# A minibinder on the helices of SdhE

The surface we are looking at belongs to SdhE, an FAD assembly factor from Rhodobacterales. It is formed by the target's C-terminal helix and a neighboring helix and loop, with greasy and aromatic side chains amid polar ones. Our 73-residue minibinder covers it with its first two helices. Nothing here has been tested at the bench: all structures and effects on binding are a model's predictions.

The target: MKQSSSKEPRDIREKRLRMRSMRRGTKEMDIILEGFVAMSLSNFDNGTLDEYEALLDENDQDLYQWISGQTDIPSQHTKVINLIKTYLHHKRG

The starting binder: SMKFLIRTLEEAINSGDSTTISIVLGFLENYMKKKGIDITKFKKLSKKFKEGKSLEVAKELAKLLKKIAKENQ

Co-folded model of the target and the binder:
């Protein structure tokens, strides 16, 4: 049996992460994350995919506070949160 | 704005962050498509960056994008 078959195919992983992005529980976070992955997810390398998946384990209140600058961003999430903030700035322009 | 995204791209180039470069290039492509800007030259050079991840190619992209931004605003 394929030992590496435990590795998820990229297209399957992207579909799963898109679904998790759309099912947050708050309308604002659903809109933000759905739009962000629609534009960005295909460009992530595997390390950034891992970081994004870890971010999705966080609750929406923490995510919103980091994105809005109300609290300091944890070091393990700095890159992905900054990418989300860049996406939001792009949408506003 | 396109200027903001180009500045963000330049910062990623200066730090050598190839993944951030790729993502910001994606935002710039989407911006230009929404504005009806011709992306033929951009796509050719962006493909070259994705293949080699050369920071020199990324610098060429930043120069091209600045020219496009000036020509369209």
């Amino acid at each position: 049996m394929k030992q590496s078959s435990s590795k998820e195919p990229r297209d399957i992983r992207e579909k799963r992460l898109r679904m998790r992005s759309m099912r947050r529980g708050t309308k604002e976070m659903d809109i933000i994350l759905e739009g962000f992955v629609a534009m960005s997810l295909s460009n992530f390398d595997n390390g950034t995919l891992d970081e994004y998946e870890a971010l999705l384990d966080e609750n929406d209140q923490d995510l919103y506070q980091w994105i809005s600058g109300q609290t300091d961003i944890p070091s393990q999430h700095t890159k992905v949160i900054n990418l989300i903030k860049t996406y939001l700035h792009h949408k506003r322009g | 704005s396109m200027k903001f995204l180009i500045r963000t791209l330049e910062e990623a180039i200066n730090s050598g962050d190839s993944t951030t470069i790729s993502i910001v290039l994606g935002f710039l492509e989407n911006y230009m498509k929404k504005k009806g800007i011709d992306i033929t030259k951009f796509k050719k050079l962006s493909k070259k960056f994705k293949e080699g991840k050369s920071l020199e190619v990324a610098k060429e992209l930043a120069k091209l994008l600045k020219k496009i931004a000036k020509e369209n605003q």

We make each mutant from the current lead, which at first is this starting design. Every mutation is in the binder, and the partners I name for it are on the target.

## Thr8Ile, Phe27Arg and Tyr31Arg

We begin with Thr8, which rests on the target's Thr86, Phe27, which lies against Met39, Ser40, Thr86 and Tyr87, and Tyr31, which leans on His90. Changing them to Ile, Arg and Arg is strongly disfavored by the calculation. No reliable pose emerges. Putting a charge in place of the well-packed Phe27 ring is a plausible cause, though we cannot separate the three mutations.

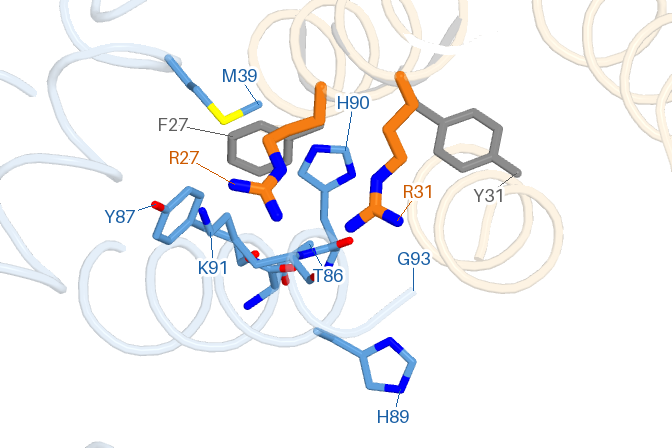
Phe27Arg and Tyr31Arg overlaid on the lead's pose near Met39, Tyr87 and His90, with old side chains gray, new ones orange and target residues blue. Here and below, any dashes link polar atoms that lie close in one sampled model; the text follows the consensus of the predictions, so the two can differ.

## Ala69Asn

Ala69, on the binder's fourth helix, has no lasting contact with the target. With Asn here, predicted affinity increases, and the mutant becomes the current lead. Asn69 makes no steady contact either. The binder's Phe27 now reaches the target's Phe36, but the contacts do not explain how so distant a change helps.

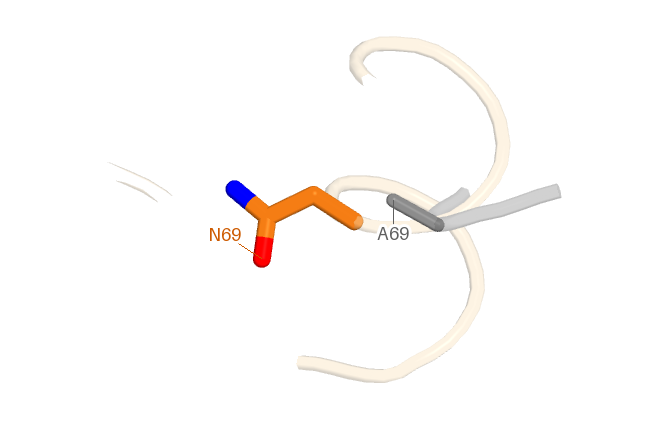
Ala69Asn, with no target residue near enough to draw.

## Phe4Tyr and Thr19Val

Phe4 on the first helix sits against Thr86 and His89, while Thr19 on the second touches and hydrogen-bonds to Asp45. The pair of mutations is predicted to be beneficial, so we keep both. Tyr4 holds the same partners, and Val19 stays against Asp45 without the hydrogen bond. The binder's Ile23 and Asn30 add packing on Asn43 and His90, respectively. Perhaps a snugger fit outweighs the lost bond.

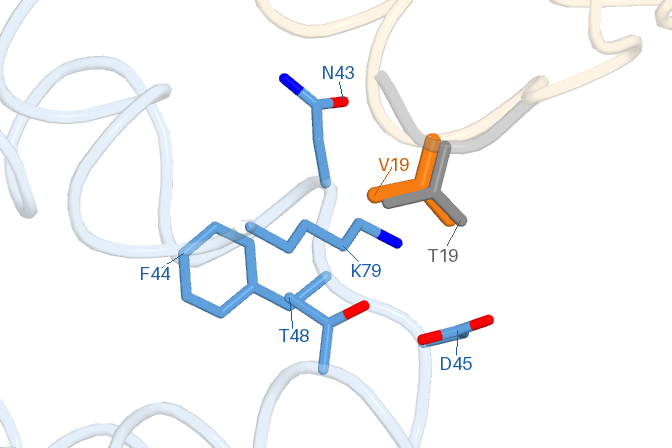
Thr19Val beside the target's Phe44, Asp45 and Lys79.

## Val24Arg and Tyr31Met

Val24 only grazes Thr86, and Tyr31 now rests on the target's terminal Gly93. Together these mutations are expected to hurt, and the lead stands. Arg24 brushes Asn82, Leu83 and Thr86, while Met31 contacts His90 and Gly93. The binder's Tyr4 leaves Thr86, and its Lys35 loses a hydrogen bond to the Gly93 backbone. A long, charged side chain may sit awkwardly at 24.

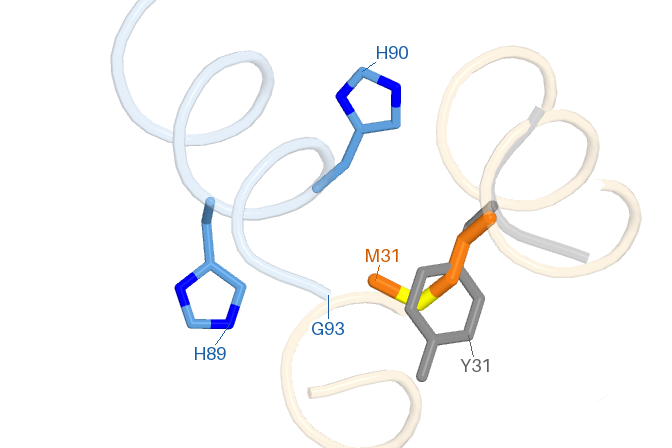
Tyr31Met near the target's His89, His90 and Gly93.

## Leu5Ser

Now a single mutation, at a leucine that lies against His90. Predicted affinity decreases sharply, so we keep Leu5. Serine only skims Thr86 and His90, and although the binder's Phe27 gains contacts, its Asn30 loses a hydrogen bond to His90. Leucine's nonpolar bulk probably helps seat the binder around that histidine.

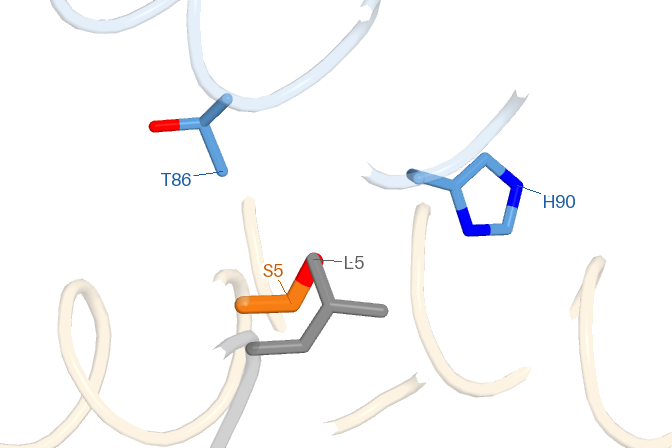
Leu5Ser with the target's Thr86 and His90.

## Asn30Asp

Asn30 touches Met39 and His90 and hydrogen-bonds to the latter. Swapping its amide for a carboxylate is predicted to be neutral, and the lead is unchanged. Asp30 preserves those contacts, which suggests that either group can accept a hydrogen bond from the histidine.

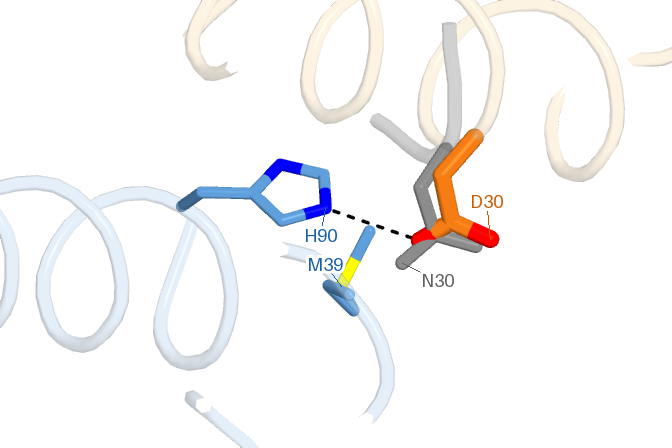
Asn30Asp next to the target's Met39 and His90.

## Asp17Thr and Phe27Tyr

Asp17, in a binder loop, forms a salt bridge with Lys79. Phe27 is nestled among Phe36, Met39, Thr86, Tyr87 and His90. This mutant is predicted to be highly deleterious, and we leave it behind. Thr17 has no steady partner. Tyr27 hydrogen-bonds to Ser40 and the Leu83 backbone but loses Phe36. Those new bonds may not repay the cost of burying a hydroxyl and giving up the salt bridge.

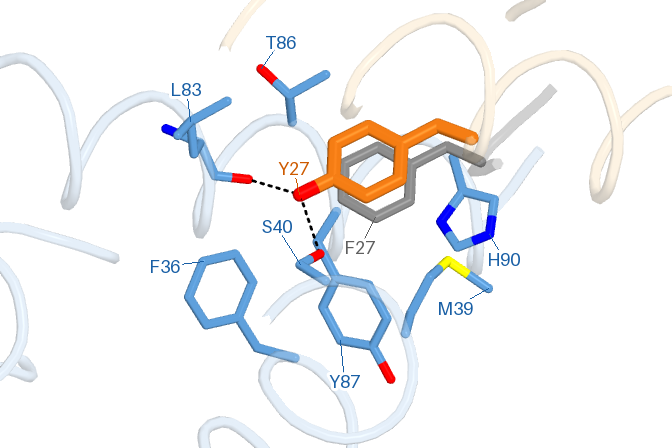
Phe27Tyr among target residues including Phe36, Ser40, Leu83 and Tyr87.

## Tyr4Phe, Leu5Arg and Ser22Asp

Here Tyr4 starts against Thr86 and His89, Leu5 against His90, and Ser22 against Asn43. The calculation heavily disfavors the combination and yields no trustworthy pose, so none of it goes forward. Phe4 was present in the starting design, which makes the new charges likelier suspects. Trouble from Arg5 would fit what we saw with serine there.

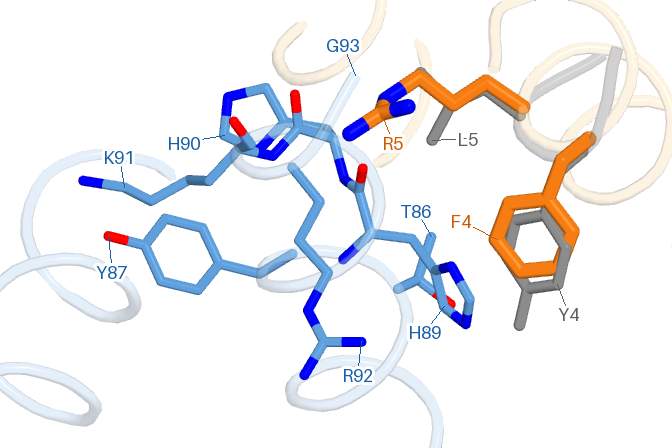
Leu5Arg and Tyr4Phe overlaid on the lead's pose, along the target from Thr86 to Gly93.

## Ile23Val and Tyr31Ser

Ile23 fits against Ser40, Asn43, Phe44 and Leu83, and Tyr31 still rests on Gly93. Shrinking both is expected to help, and we have a new lead. Val23 keeps all those partners except Asn43, while Ser31 just brushes His90. The binder's Val19 gains Phe44 and Lys79, although Thr8, Phe27 and Lys35 each give up some contact. Smaller side chains may let the second helix settle differently, but neither mutation is tested alone.

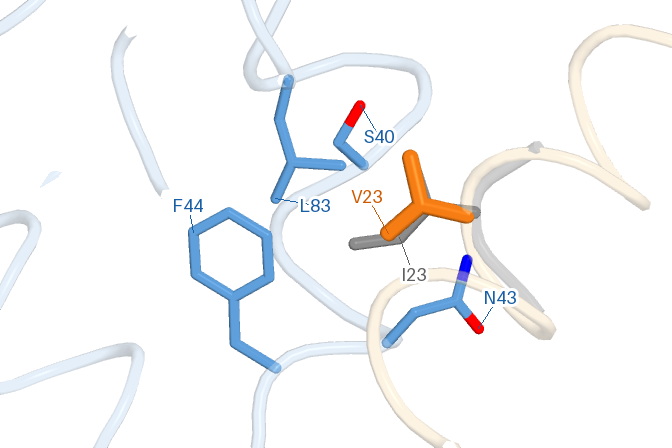
Ile23Val facing the target's Ser40, Asn43, Phe44 and Leu83.

## Thr8Ser and Asp17Gln

Thr8 now makes only glancing contact with Thr86, while Asp17 still pairs with Lys79. With Ser and Gln in their places, predicted affinity decreases, and we discard the mutant. Ser8 remains marginal, Gln17 finds no stable partner, and the binder's Val19 slips off Lys79. Its Lys34 also comes near the target's like-charged Lys91. As with Thr17, the missing salt bridge is a reasonable suspect.

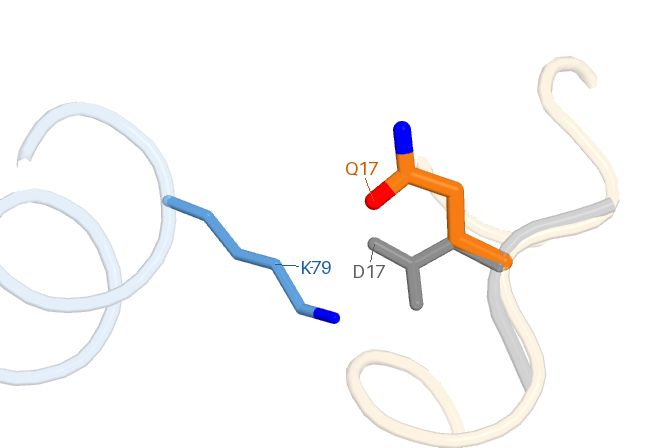
Asp17Gln and the target's Lys79.

## Thr8Val, Gly26Pro and Asn30Glu

Thr8 and Gly26 sit at the fringes of Thr86 and Met39, respectively. Asn30 lies against Met39 and His90, hydrogen-bonded to the histidine. The three mutations together are favored by the calculation, and all join the lead.

Val8 packs against Thr86, Pro26 lightly touches Met39 and Asn43, and the binder's Ser22 backbone gains a hydrogen bond to Asn43. Glu30 retains the old contacts and adds a salt bridge to Lys91, presumably because it reaches farther than Asp could. Any of these could contribute.

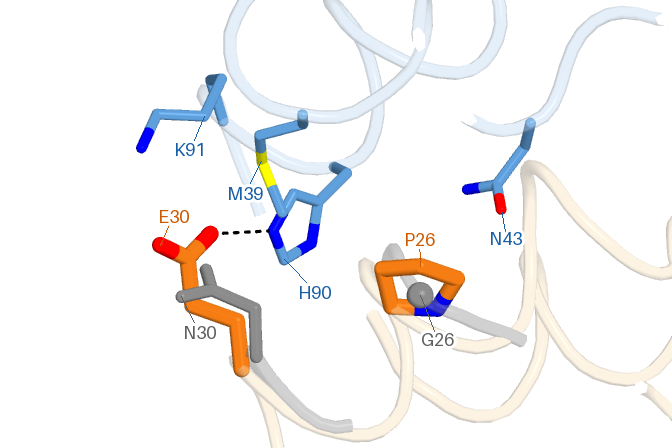
Asn30Glu and Gly26Pro with the target's Met39, Asn43, His90 and Lys91.

## Ser22Met

Ser22 touches Asn43 and hydrogen-bonds to it through the backbone. Methionine leaves predicted affinity about where it was, so we stay with serine. Both interactions survive, as we might expect when the hydrogen bond needs no particular side chain.

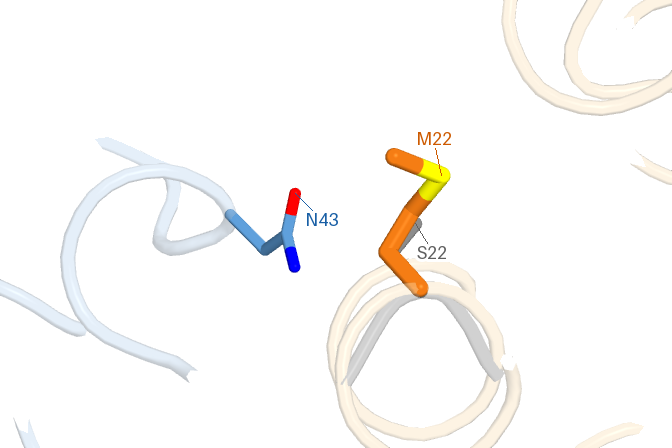
Ser22Met beside the target's Asn43.

## Ser1Glu and Glu30Met

Ser1 hovers near His89 and Gly93, while Glu30 engages Met39, His90 and Lys91. This pair is expected to hurt badly, and the lead holds. Glu1 remains peripheral. Met30 keeps only its packing on His90, with no hydrogen bond or salt bridge. Losing those polar links probably matters, though Glu1 may add a cost.

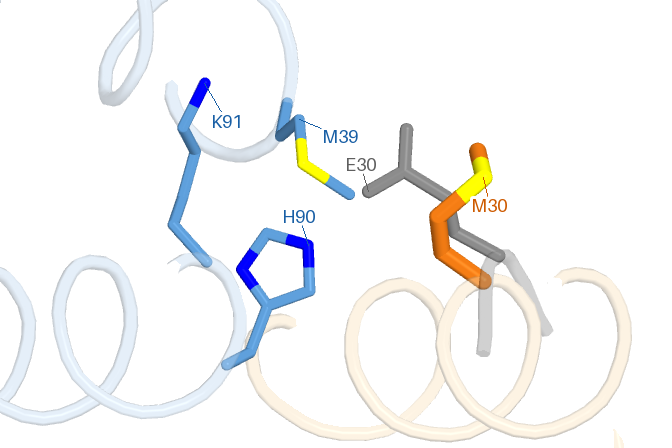
Glu30Met near the target's Met39, His90 and Lys91.

## Thr20Ser and Phe27Val

Thr20 rests on Leu83, and Phe27 spans Met39, Thr86, Tyr87 and His90. Trimming both brings a large decrease in predicted affinity, so neither mutation is kept. Ser20 merely grazes Lys79 and Leu83, and Val27 holds only His90. The binder's Tyr4 and Val8 also come off Thr86, and Leu5 off His90. The ring may support the packing of both helices.

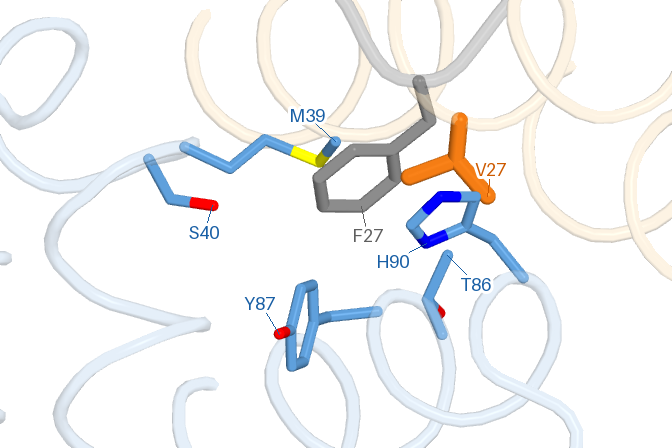
Phe27Val with the target's Met39, Ser40, Thr86, Tyr87 and His90.

## Val24Glu

We return to Val24 and its faint contact with Thr86. Glutamate alone is predicted to be severely deleterious, and we retain valine. The model cannot place this binder with confidence. Taken with Arg24, the result suggests that a long, charged side chain fits poorly here, however little the valine seems to touch.

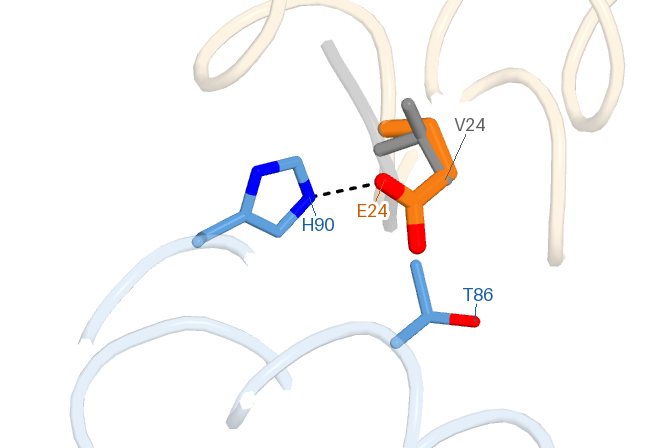
Val24Glu near the target's Thr86 and His90.

## Phe27Tyr and Glu30Met

These two mutations now meet, replacing the ring against Met39, Thr86, Tyr87 and His90 and the carboxylate that links His90 and Lys91. The calculation disfavors the pair, and the lead stays. Tyr27 keeps the ring's partners and hydrogen-bonds to Ser40. Met30 touches Met39 and His90 but makes no polar links, and the binder's Leu5 leaves His90. Again, the added hydroxyl seems unable to make up for losses elsewhere.

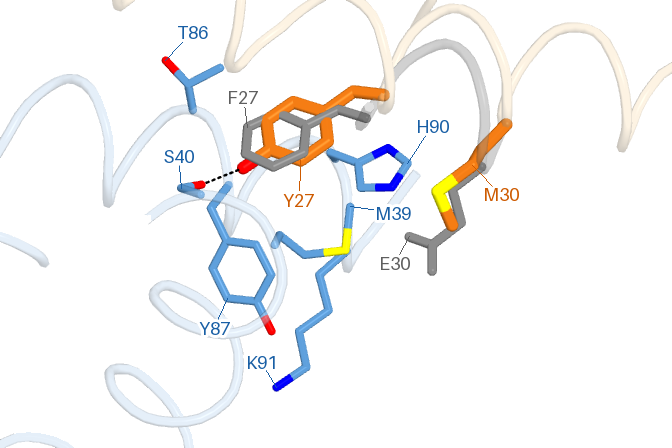
Phe27Tyr and Glu30Met amid the target's Met39, Ser40, Tyr87, His90 and Lys91.

## Ser1Leu, Val19Glu and Pro26Ile

Ser1 lies loosely by His89 and Gly93, and Pro26 by Met39 and Asn43. Val19 is tucked against Phe44, Asp45, Thr48 and Lys79. Predicted affinity falls steeply for this mutant, which has no dependable pose and is dropped. Glu19 would bring a negative charge up to Asp45 and Phe44, a possible cause that we cannot disentangle from the other mutations.

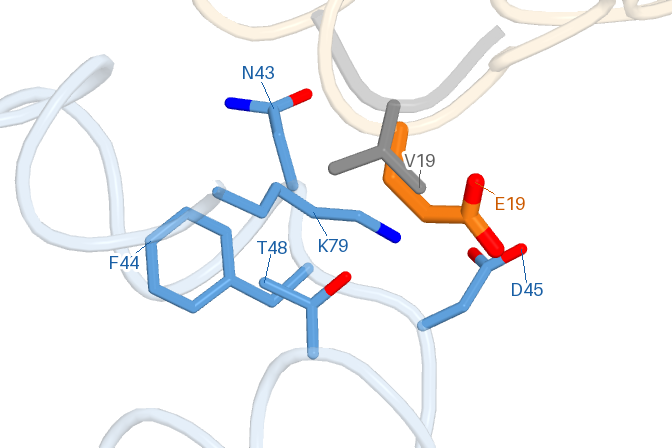
Val19Glu overlaid on the lead's pose, near the target's Phe44, Asp45, Thr48 and Lys79.

## What this surface asks of a binder

The best design overall carries Phe4Tyr, Thr8Val, Thr19Val, Ile23Val, Gly26Pro, Asn30Glu, Tyr31Ser and Ala69Asn. The calculation favors it far above the start and models its interface with confidence.

Its sequence: SMKYLIRVLEEAINSGDSVTISVVLPFLEESMKKKGIDITKFKKLSKKFKEGKSLEVAKELAKLLKKINKENQ

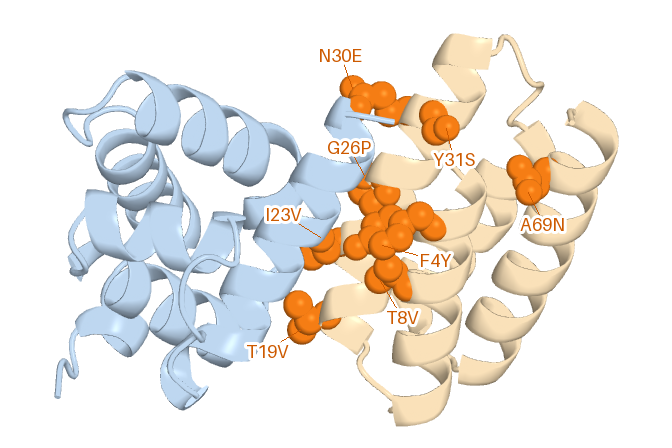
The final complex, with the target pale blue, the binder pale orange and side chains that differ from the start as orange spheres.

So what do the predictions favor? On the binder's first helix, they favor an aromatic ring at 4 against Thr86 and His89, leucine at 5 against His90, and valine at 8 against Thr86. On the second, they favor compact valines at 19 and 23 around Phe44, threonine at 20 on Leu83, and phenylalanine at 27 across Met39, Thr86, Tyr87 and His90.

Around that core, the preferred designs keep Asp17 near Lys79 and a hydrogen-bond acceptor at 30 for His90, with glutamate also reaching Lys91. Position 22 accepts serine or methionine, and 31 need not be large. Many of these preferences come from combined mutations, so hold them loosely.

The clearest predicted penalties come from serine at 5 and glutamate at 24. The combined mutants also caution against charges at 5, 19 and 27, replacing Phe27, and removing the polar links at 17 and 30.